The binder, an antibody Fv, covered a surface of a RidA family protein from Clostridia built around a helix bearing both charged and nonpolar side chains, with neighboring strands and loops forming the rim. All structures and binding effects described here were computed, and none were measured.

Target sequence: MDMINRYECNGLYARVVEHNGILYFAGRTCGDYEKIEDQTRGILKIIEDTLEAHNSDKRHILRAQIFLKDIARDYQPMNEVWKSWIEPGYEPARVTVQASLAREHSLIEIVVTAVTKEANEE

Starting binder: VH: QVQLQESGPGLVKPSETLSLTCTVSGFPVNQYVVHWVRQAPGKGLEWLGVIGVKGNTTYNTPFTSRLTISVDTSKNQFSLKLSSVTAADTAVYYCARQDATILLHWGQGTLVTVSS VL: EIVLTQSPDFQSVTPKEKVTITCRASQSVGIFLHWYQQKPDQSPKLLIKHASALQSGIPSRFSGSGSGTDFTLTINSLEAEDAATYYCQQSHKKPLTFGQGTKLEIK

A model of the two together, with the target as the first chain:
Amino acid sequence: MDMINRYECNGLYARVVEHNGILYFAGRTCGDYEKIEDQTRGILKIIEDTLEAHNSDKRHILRAQIFLKDIARDYQPMNEVWKSWIEPGYEPARVTVQASLAREHSLIEIVVTAVTKEANEE
Amino acid sequence: QVQLQESGPGLVKPSETLSLTCTVSGFPVNQYVVHWVRQAPGKGLEWLGVIGVKGNTTYNTPFTSRLTISVDTSKNQFSLKLSSVTAADTAVYYCARQDATILLHWGQGTLVTVSS
Amino acid sequence: EIVLTQSPDFQSVTPKEKVTITCRASQSVGIFLHWYQQKPDQSPKLLIKHASALQSGIPSRFSGSGSGTDFTLTINSLEAEDAATYYCQQSHKKPLTFGQGTKLEIK
């Protein structure tokens, strides 16, 4: 039986859903900061800590979806942070688009899909 | 309503193993990350370690050989064992649930005294 | 290991005064520095997360600032209920570490 495991459920969504060793993350924002670079760093730290809690890491990210409130302004500075964080050779499949975000102060939202270390071939 | 409550023996003899439980309510133990922190009387806070949702643990360096953090889903409890205790291990022990990487929900703490 | 050094260790203060507590990290923690309040016989209570974001339910007289290695917690108009010990805590790298604490007492 293929179990679906849901973590950190809050009545509206689960922050992580796991099926067949694949981790589906809810979108993350970090609107506590004013600058796009700091919001991006905050999000990536939250993602990395969440991956670790689920016996995964940033090398096991399969896909990333990045939503920017203002892509013309923020694409390049976001990418500078992303590049400094990502490990060469382990880049996820990525898309970046402009979108209206649900929270007023959010400049960026990131959604990742990853695999657990157990599910990765050994 | 999220609640955490530590419990344990209160008094432990030197060289023995300190065993604590953290009984939780308001959330499933297998869905959240829990940390253990202690505080010696009159002293500051010291992080002991963390257990992830897959049962994976990370311990603070001085404790790696003596500390075991575990979870029992059937009892809705987290547990801490610290072997070979000395008087230096006398402290109030806290469990704390992580919420978005922040230690937001803390138990009330339980004092453990190591004395012969 | 990232060592956090708070200043001062102890301060006796008069109500309505502005109080400033500093936390210095031995290496950069970015913005991943948090502040807790602990009253006698109580567990720590989160005040400020990520250097400057006020936790829900915390009075606006509390504020935080800084990034990298130098951080400040400010209480703009001290109230009697603010007598407590204050700790900074970093989450940039494991092991998580706390400052040694700053005890505030009311004159």
């Amino acid at each position: 039986m293929d179990m679906i495991n849901r973590y950190e459920c809050n009545g509206l969504y689960a922050r992580v859903v796991e099926h067949n060793g694949i981790l589906y993350f809810a979108g993350r924002t970090c609107g506590d900061y004013e600058k796009i670079e700091d919001q991006t760093r905050g999000i990536l730290k939250i993602i990395e800590d969440t991956l670790e809690a689920h016996n995964s890491d940033k090398r096991h990210i399969l896909r990333a979806q990045i939503f920017l409130k203002d892509i013309a302004r923020d694409y390049q500075p976001m990418n500078e942070v992303w590049k400094s964080w990502i490990e060469p050779g382990y880049e996820p499949a990525r898309v970046t688009v402009q979108a209206s975000l649900a929270r007023e102060h959010s400049l960026i939202e990131i959604v990742v899909t990853a695999v657990t270390k157990e599910a990765n071939e050994e | 309503q999220v609640q955490l409550q530590e419990s344990g023996p209160g008094l432990v003899k030197p060289s023995e193993t300190l065993s604590l439980t953290c009984t939780v309510s308001g959330f499933p133990v297998n869905q959240y990350v829990v940390h253990w922190v202690r505080q010696a009387p009159g002293k500051g806070l010291e992080w002991l370690g963390v257990i992830g949702v897959k049962g994976n643990t990370t311990y603070n360096t001085p404790f790696t050989s003596r500390l075991t953090i575990s979870v029992d889903t059937s009892k809705n409890q987290f547990s801490l064992k610290l072997s070979s205790v000395t008087a230096a291990d006398t402290a109030v022990y806290y469990c704390a649930r992580q919420d978005a990487t922040i230690l937001l929900h803390w138990g009330q703490g339980t004092l453990v005294t190591v004395s012969s | 290991e990232i060592v956090l050094t708070q200043s001062p260790d102890f301060q006796s203060v008069t109500p309505k005064e502005k109080v400033t507590i500093t936390c210095r990290a031995s290496q950069s923690v970015g913005i991943f520095l948090h502040w807790y309040q602990q009253k006698p016989d109580q567990s720590p209570k989160l005040l400020i997360k990520h250097a400057s974001a006020l936790q829900s339910g915390i009075p606006s007289r509390f504020s935080g600032s800084g990034s990298g290695t130098d951080f400040t917690l400010t209480i703009n108009s001290l109230e009697a209920e603010d007598a407590a010990t204050y700790y900074c805590q970093q989450s940039h790298k494991k092991p998580l570490t706390f400052g040694q604490g700053t005890k505030l007492e009311i004159k």

Residues are numbered sequentially along each chain, not by an antibody convention. In the starting model, the heavy chain met target I46, D49 and A53 on the helix and reached across to Y7, E8 and E18. The light chain lay against target D32, Y33, K45 and E52. Each candidate was made from, and compared with, the best design so far, called the parent sequence.

## Candidate 1: light-chain 32 and 50

Light-chain F32→Q/H50→L was computed to be unfavorable and was dropped. Glutamine still rested against target K45, as the CDR-L1 phenylalanine had. In CDR-L2, leucine stayed against target Y33, but a backbone hydrogen bond replaced the one from the histidine side chain. Losing either ring may have worsened the fit.

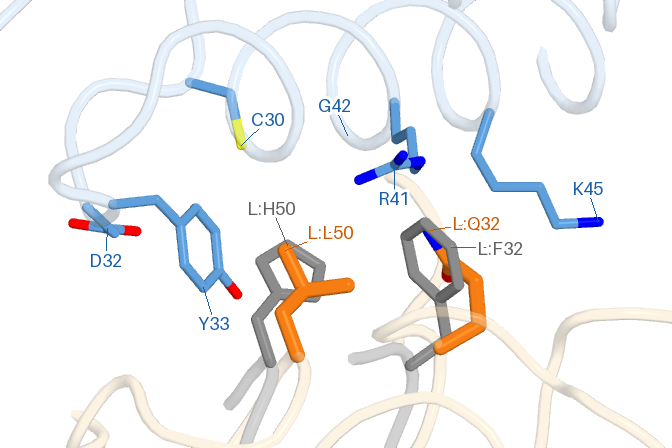
Light-chain F32→Q/H50→L is shown near target Y33 and K45, with old side chains gray, new ones orange and target residues blue. The close-ups each come from a single predicted structure, whose polar contacts are dashed; only those that persist from model to model count as bonds in the text.

## Candidate 2: heavy-chain 54 and 99

Heavy-chain K54→R/D99→K left predicted binding about the same, so the parent sequence stayed. In CDR-H2, arginine kept the lysine's salt bridge to target E18, added another to E118 and reached T116. Position 99, in CDR-H3, had no stable contact with either charge. Exposed salt bridges often yield little because water competes for both partners, which may have applied here.

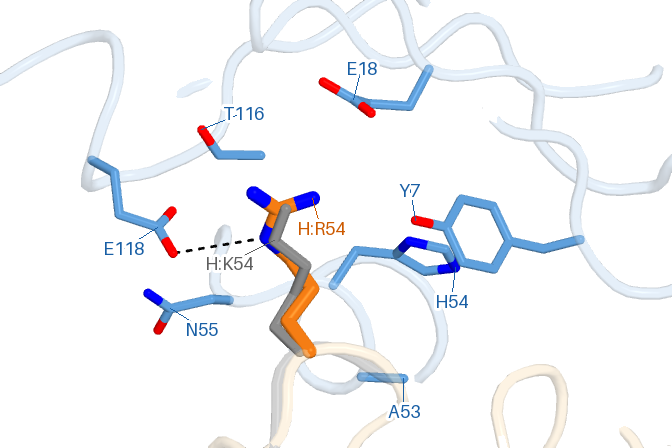
Heavy-chain K54→R is shown with target E18, T116 and E118.

## Candidate 3: heavy-chain 52 and light-chain 91

With heavy-chain G52→F/light-chain S91→N, the design was predicted to bind more tightly and became the parent sequence. The CDR-H2 glycine had only grazed target A53, whereas phenylalanine lay against both E52 and A53. Nearby, heavy-chain V53 lost its backbone hydrogen bond to target A53, and heavy-chain K54 lost contact with target H54 and N55.

In CDR-L3, position 91 kept its backbone hydrogen bond to target K45, while light-chain A53 in CDR-L2 gained contact with target Y33. Better coverage of the helix end was a plausible source of the gain, although neither replacement was tested alone.

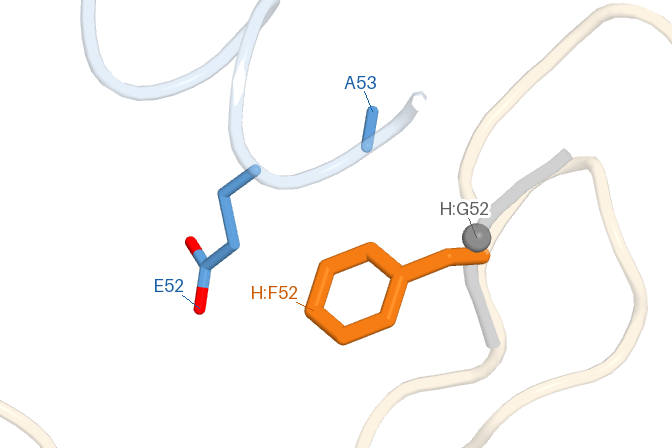
Heavy-chain G52→F is shown beside target E52 and A53.

## Candidate 4: heavy-chain 30 and 101

Heavy-chain N30→A/T101→Y was predicted to bind more weakly and was set aside. Position 30, in CDR-H1, only brushed target Y7 before and after. In CDR-H3, threonine had nestled among target K45, I46 and D49, but tyrosine retained only I46. Heavy-chain V33 and A100 also lost their packing, although new hydrogen bonds formed elsewhere. The ring may have been too bulky for this spot on the helix.

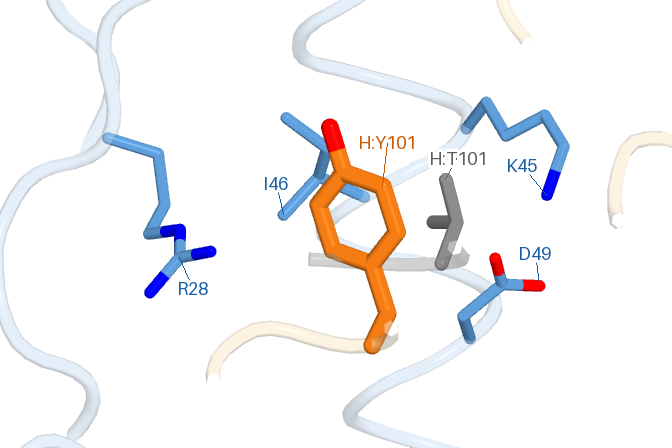
Heavy-chain T101→Y is shown with target K45, I46 and D49.

## Candidate 5: heavy-chain 54

Heavy-chain K54→H was computed to be roughly neutral and was not kept. Histidine exchanged the salt bridge to target E18 for hydrogen bonds to Y7 and E18, plus contact with target H54. Heavy-chain V53 also regained its backbone hydrogen bond. One set of polar interactions apparently compensated for the other.

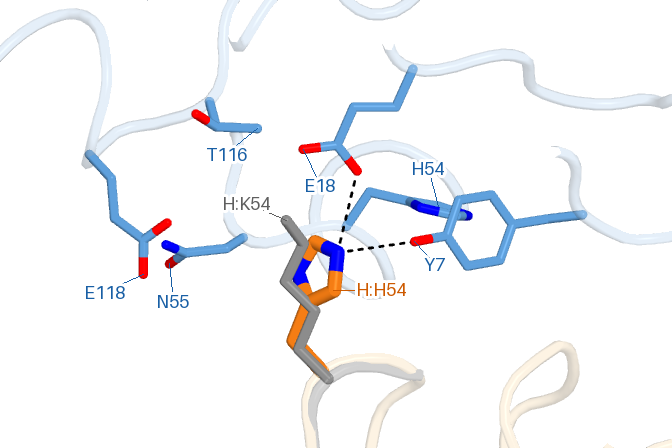
Heavy-chain K54→H is shown near target Y7, E18 and H54.

## Candidate 6: heavy-chain 52 and 99

Much weaker binding was predicted for heavy-chain F52→W/D99→N, which was discarded. Tryptophan touched the same target residues as phenylalanine, E52 and A53. In this parent sequence, heavy-chain D99 formed a salt bridge with target R15 while sitting near the like-charged E8, and asparagine engaged neither. Heavy-chain K54 gained a salt bridge to target E118.

The larger ring or the lost bridge could have been responsible. However, candidate 2 had given up D99 without a net penalty, so the contacts left the size of the loss unexplained.

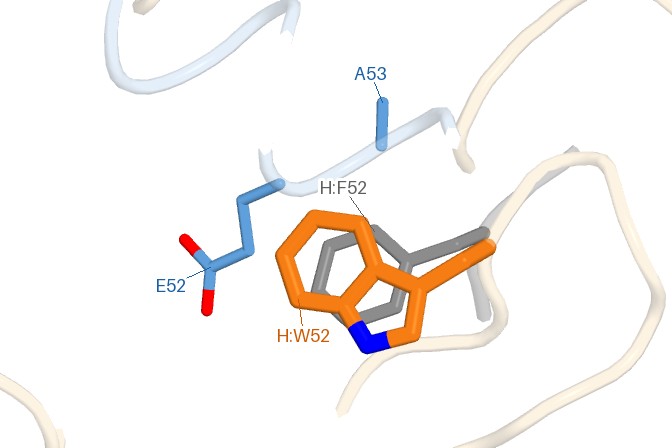
Heavy-chain F52→W is shown against target E52 and A53.

## Candidate 7: heavy-chain 56 and light-chain 30

Heavy-chain N56→S/light-chain G30→S was computed to be favorable, and both replacements were carried forward. Position 56, in CDR-H2, had no lasting target contact in either the parent sequence or the candidate. The new CDR-L1 serine just reached target R41, where glycine had made no stable contact. So small a difference did not explain the gain.

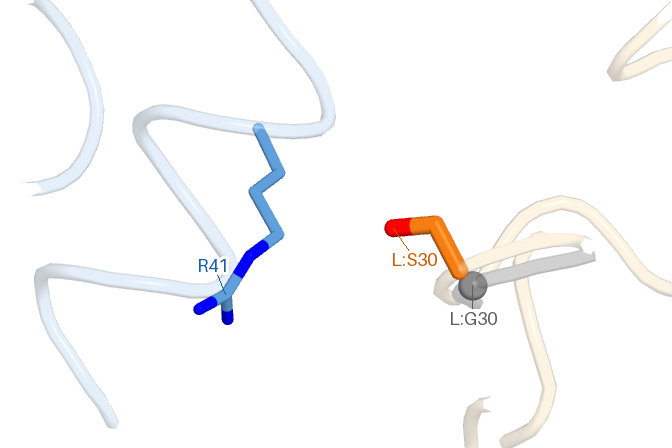
Light-chain G30→S is shown near target R41.

## Candidate 8: heavy-chain 53 and light-chain 49

The pair heavy-chain V53→D/light-chain K49→L was predicted to bind more weakly, leaving the parent sequence unchanged. Valine had leaned on target Y7 and H54; aspartate kept the first contact and hydrogen-bonded to the second residue. In the light-chain framework, leucine gave up the lysine's salt bridge to target D32 and merely skimmed Y33. Either removing that bridge or partly burying a charge beside aromatic rings could have been costly.

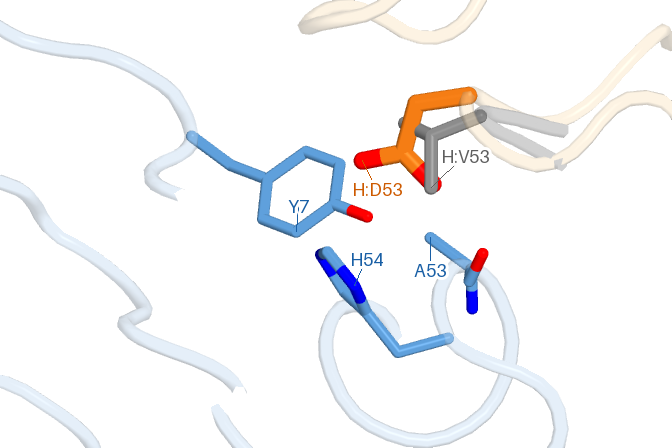
Heavy-chain V53→D is shown with target Y7, A53 and H54.

## Candidate 9: heavy-chain 52

Predicted binding hardly moved with heavy-chain F52→N, and phenylalanine was retained. Asparagine still touched target A53 and formed hydrogen bonds to N55 and the backbone of E52 and A53. The neighboring CDR-H2 contacts lost in candidate 3 also returned. A smaller polar side chain thus seemed able to match the ring by different chemistry.

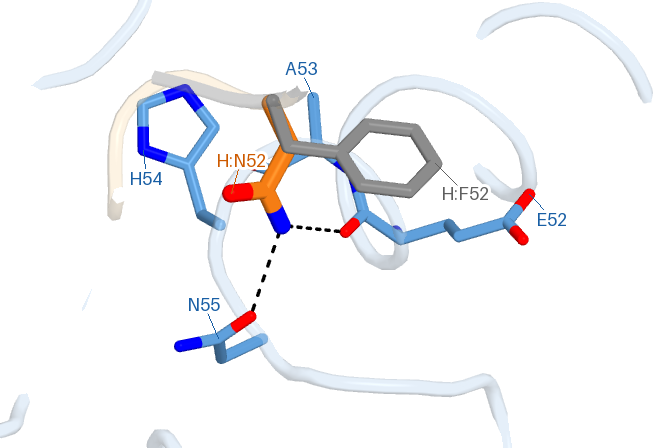
Heavy-chain F52→N is shown beside target E52, A53 and N55.

## Candidate 10: heavy-chain 101

Heavy-chain T101→S was predicted to bind more tightly and became the parent sequence. Serine gave up threonine's contacts with target K45 and I46, but stayed against D49 and gained a hydrogen bond to it. As the only replacement, it accounted for the improvement. Removing the methyl group probably let the hydroxyl turn toward the carboxylate.

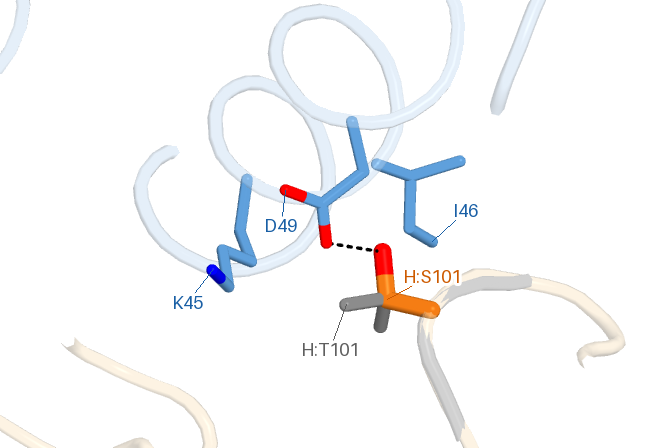
Heavy-chain T101→S is shown with target K45, I46 and D49.

## Candidate 11: heavy-chain 100 and light-chain 91

Heavy-chain A100→Y/light-chain N91→R was computed to be strongly unfavorable and was rejected. The CDR-H3 alanine had touched only target I46, while tyrosine also reached R28 and hydrogen-bonded to R15. Arginine kept the backbone hydrogen bond to target K45 and gained a salt bridge to D49, but placed its positive charge near that of K45. Repulsion or crowding may have outweighed the added contacts.

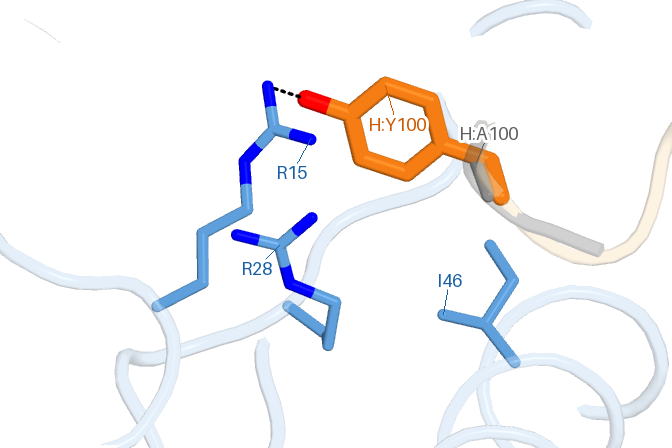
Heavy-chain A100→Y is shown among target R15, R28 and I46.

## Candidate 12: position 32 of both chains

Heavy-chain Y32→L/light-chain F32→W weakened predicted binding and was not adopted. Leucine lost the CDR-H1 tyrosine's contact with target E8, which instead met heavy-chain F27 and formed a salt bridge with heavy-chain R97. That arginine also came near the like-charged target R15. Tryptophan added target G42 to phenylalanine's contacts with R41 and K45. The rearrangement around E8 or the larger ring might have caused the loss.

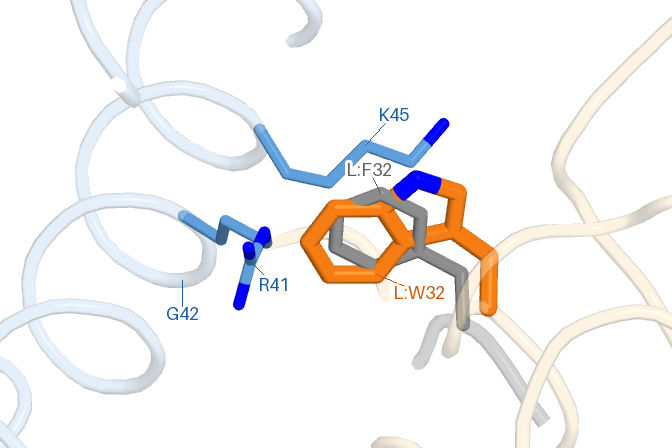
Light-chain F32→W is shown against target R41, G42 and K45.

## Candidate 13: heavy-chain 101 and light-chain 32

With heavy-chain S101→K/light-chain F32→V, the design was predicted to bind far more weakly and was dropped. Serine had hydrogen-bonded to target D49, and phenylalanine had covered R41 and K45. The new complex could not be modelled reliably, so its contacts were unknown. A long lysine may have fitted poorly beside the helix, or valine may have been too short to replace the ring.

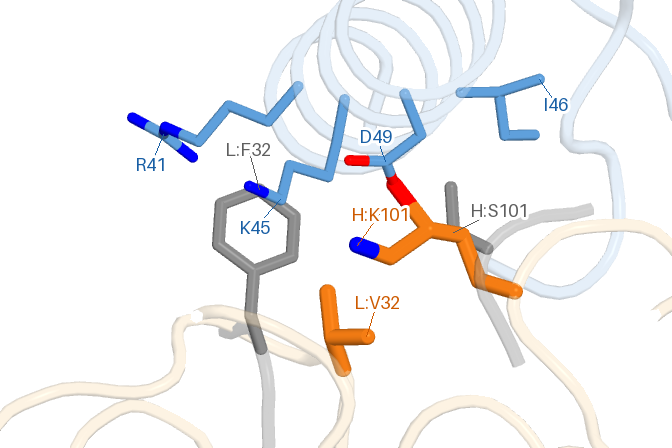
Heavy-chain S101→K/light-chain F32→V is shown with target R41, K45, I46 and D49.

## Candidate 14: light-chain 31

Light-chain I31→L made no clear difference to computed binding, and isoleucine stayed. Leucine preserved the CDR-L1 contact with target R41 and added D38. This position seemed to accept either aliphatic shape.

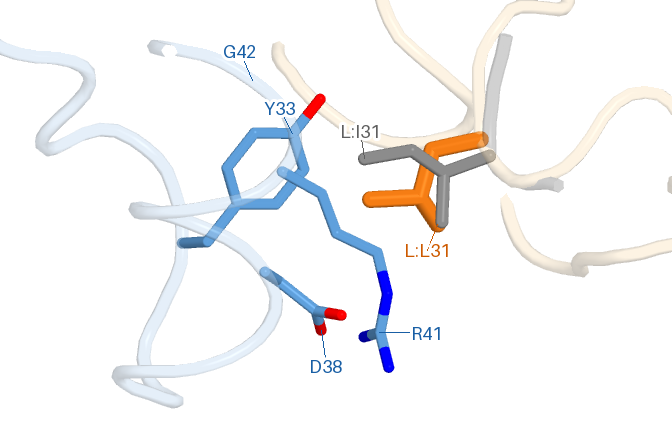
Light-chain I31→L is shown near target D38 and R41.

## The resulting design

Candidate 10 was the best overall, carrying heavy-chain G52→F/N56→S/T101→S and light-chain G30→S/S91→N. It was predicted to bind far more tightly than the starting binder, and its interface was modelled with confidence.

Final binder: VH: QVQLQESGPGLVKPSETLSLTCTVSGFPVNQYVVHWVRQAPGKGLEWLGVIFVKGSTTYNTPFTSRLTISVDTSKNQFSLKLSSVTAADTAVYYCARQDASILLHWGQGTLVTVSS VL: EIVLTQSPDFQSVTPKEKVTITCRASQSVSIFLHWYQQKPDQSPKLLIKHASALQSGIPSRFSGSGSGTDFTLTINSLEAEDAATYYCQQNHKKPLTFGQGTKLEIK

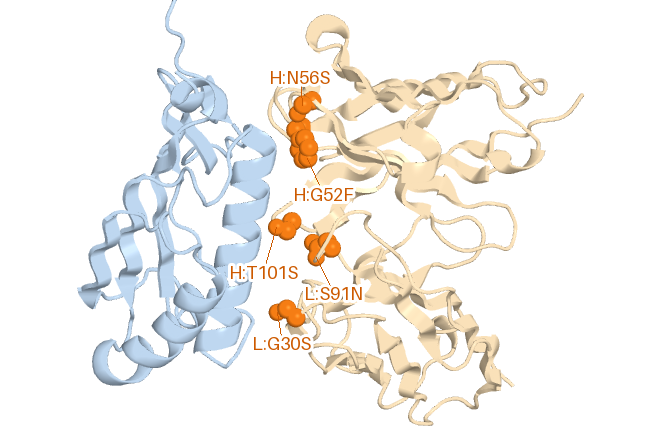
The final complex is shown with the target pale blue, the binder pale orange and side chains that differ from the start as orange spheres.

## What the predictions favored

Along the target helix, the clearest preference was for a small hydrogen-bond donor at heavy-chain 101, facing target D49. At heavy-chain 52, phenylalanine or asparagine served about equally against target E52 and A53. The best design also kept a small heavy-chain A100 against target I46 and the ring of light-chain F32 over target R41 and K45.

Around the rim, it retained heavy-chain Y32 and V53 against target E8 and Y7, light-chain H50 against target Y33, and salt bridges from light-chain K49 and K94 to target D32 and E52. Heavy-chain 54 tolerated lysine, histidine or, in a paired replacement, arginine opposite target E18.

The predictions disfavored candidates with bulky residues at heavy-chain 100 or 101, tryptophan at heavy-chain 52, aspartate at heavy-chain 53, arginine at light-chain 91, or any tested replacement of light-chain F32. Each of these warnings came from paired replacements, so individual blame remained uncertain. Overall, the models appeared to favor side chains sized to their site over those that simply reached more of the target.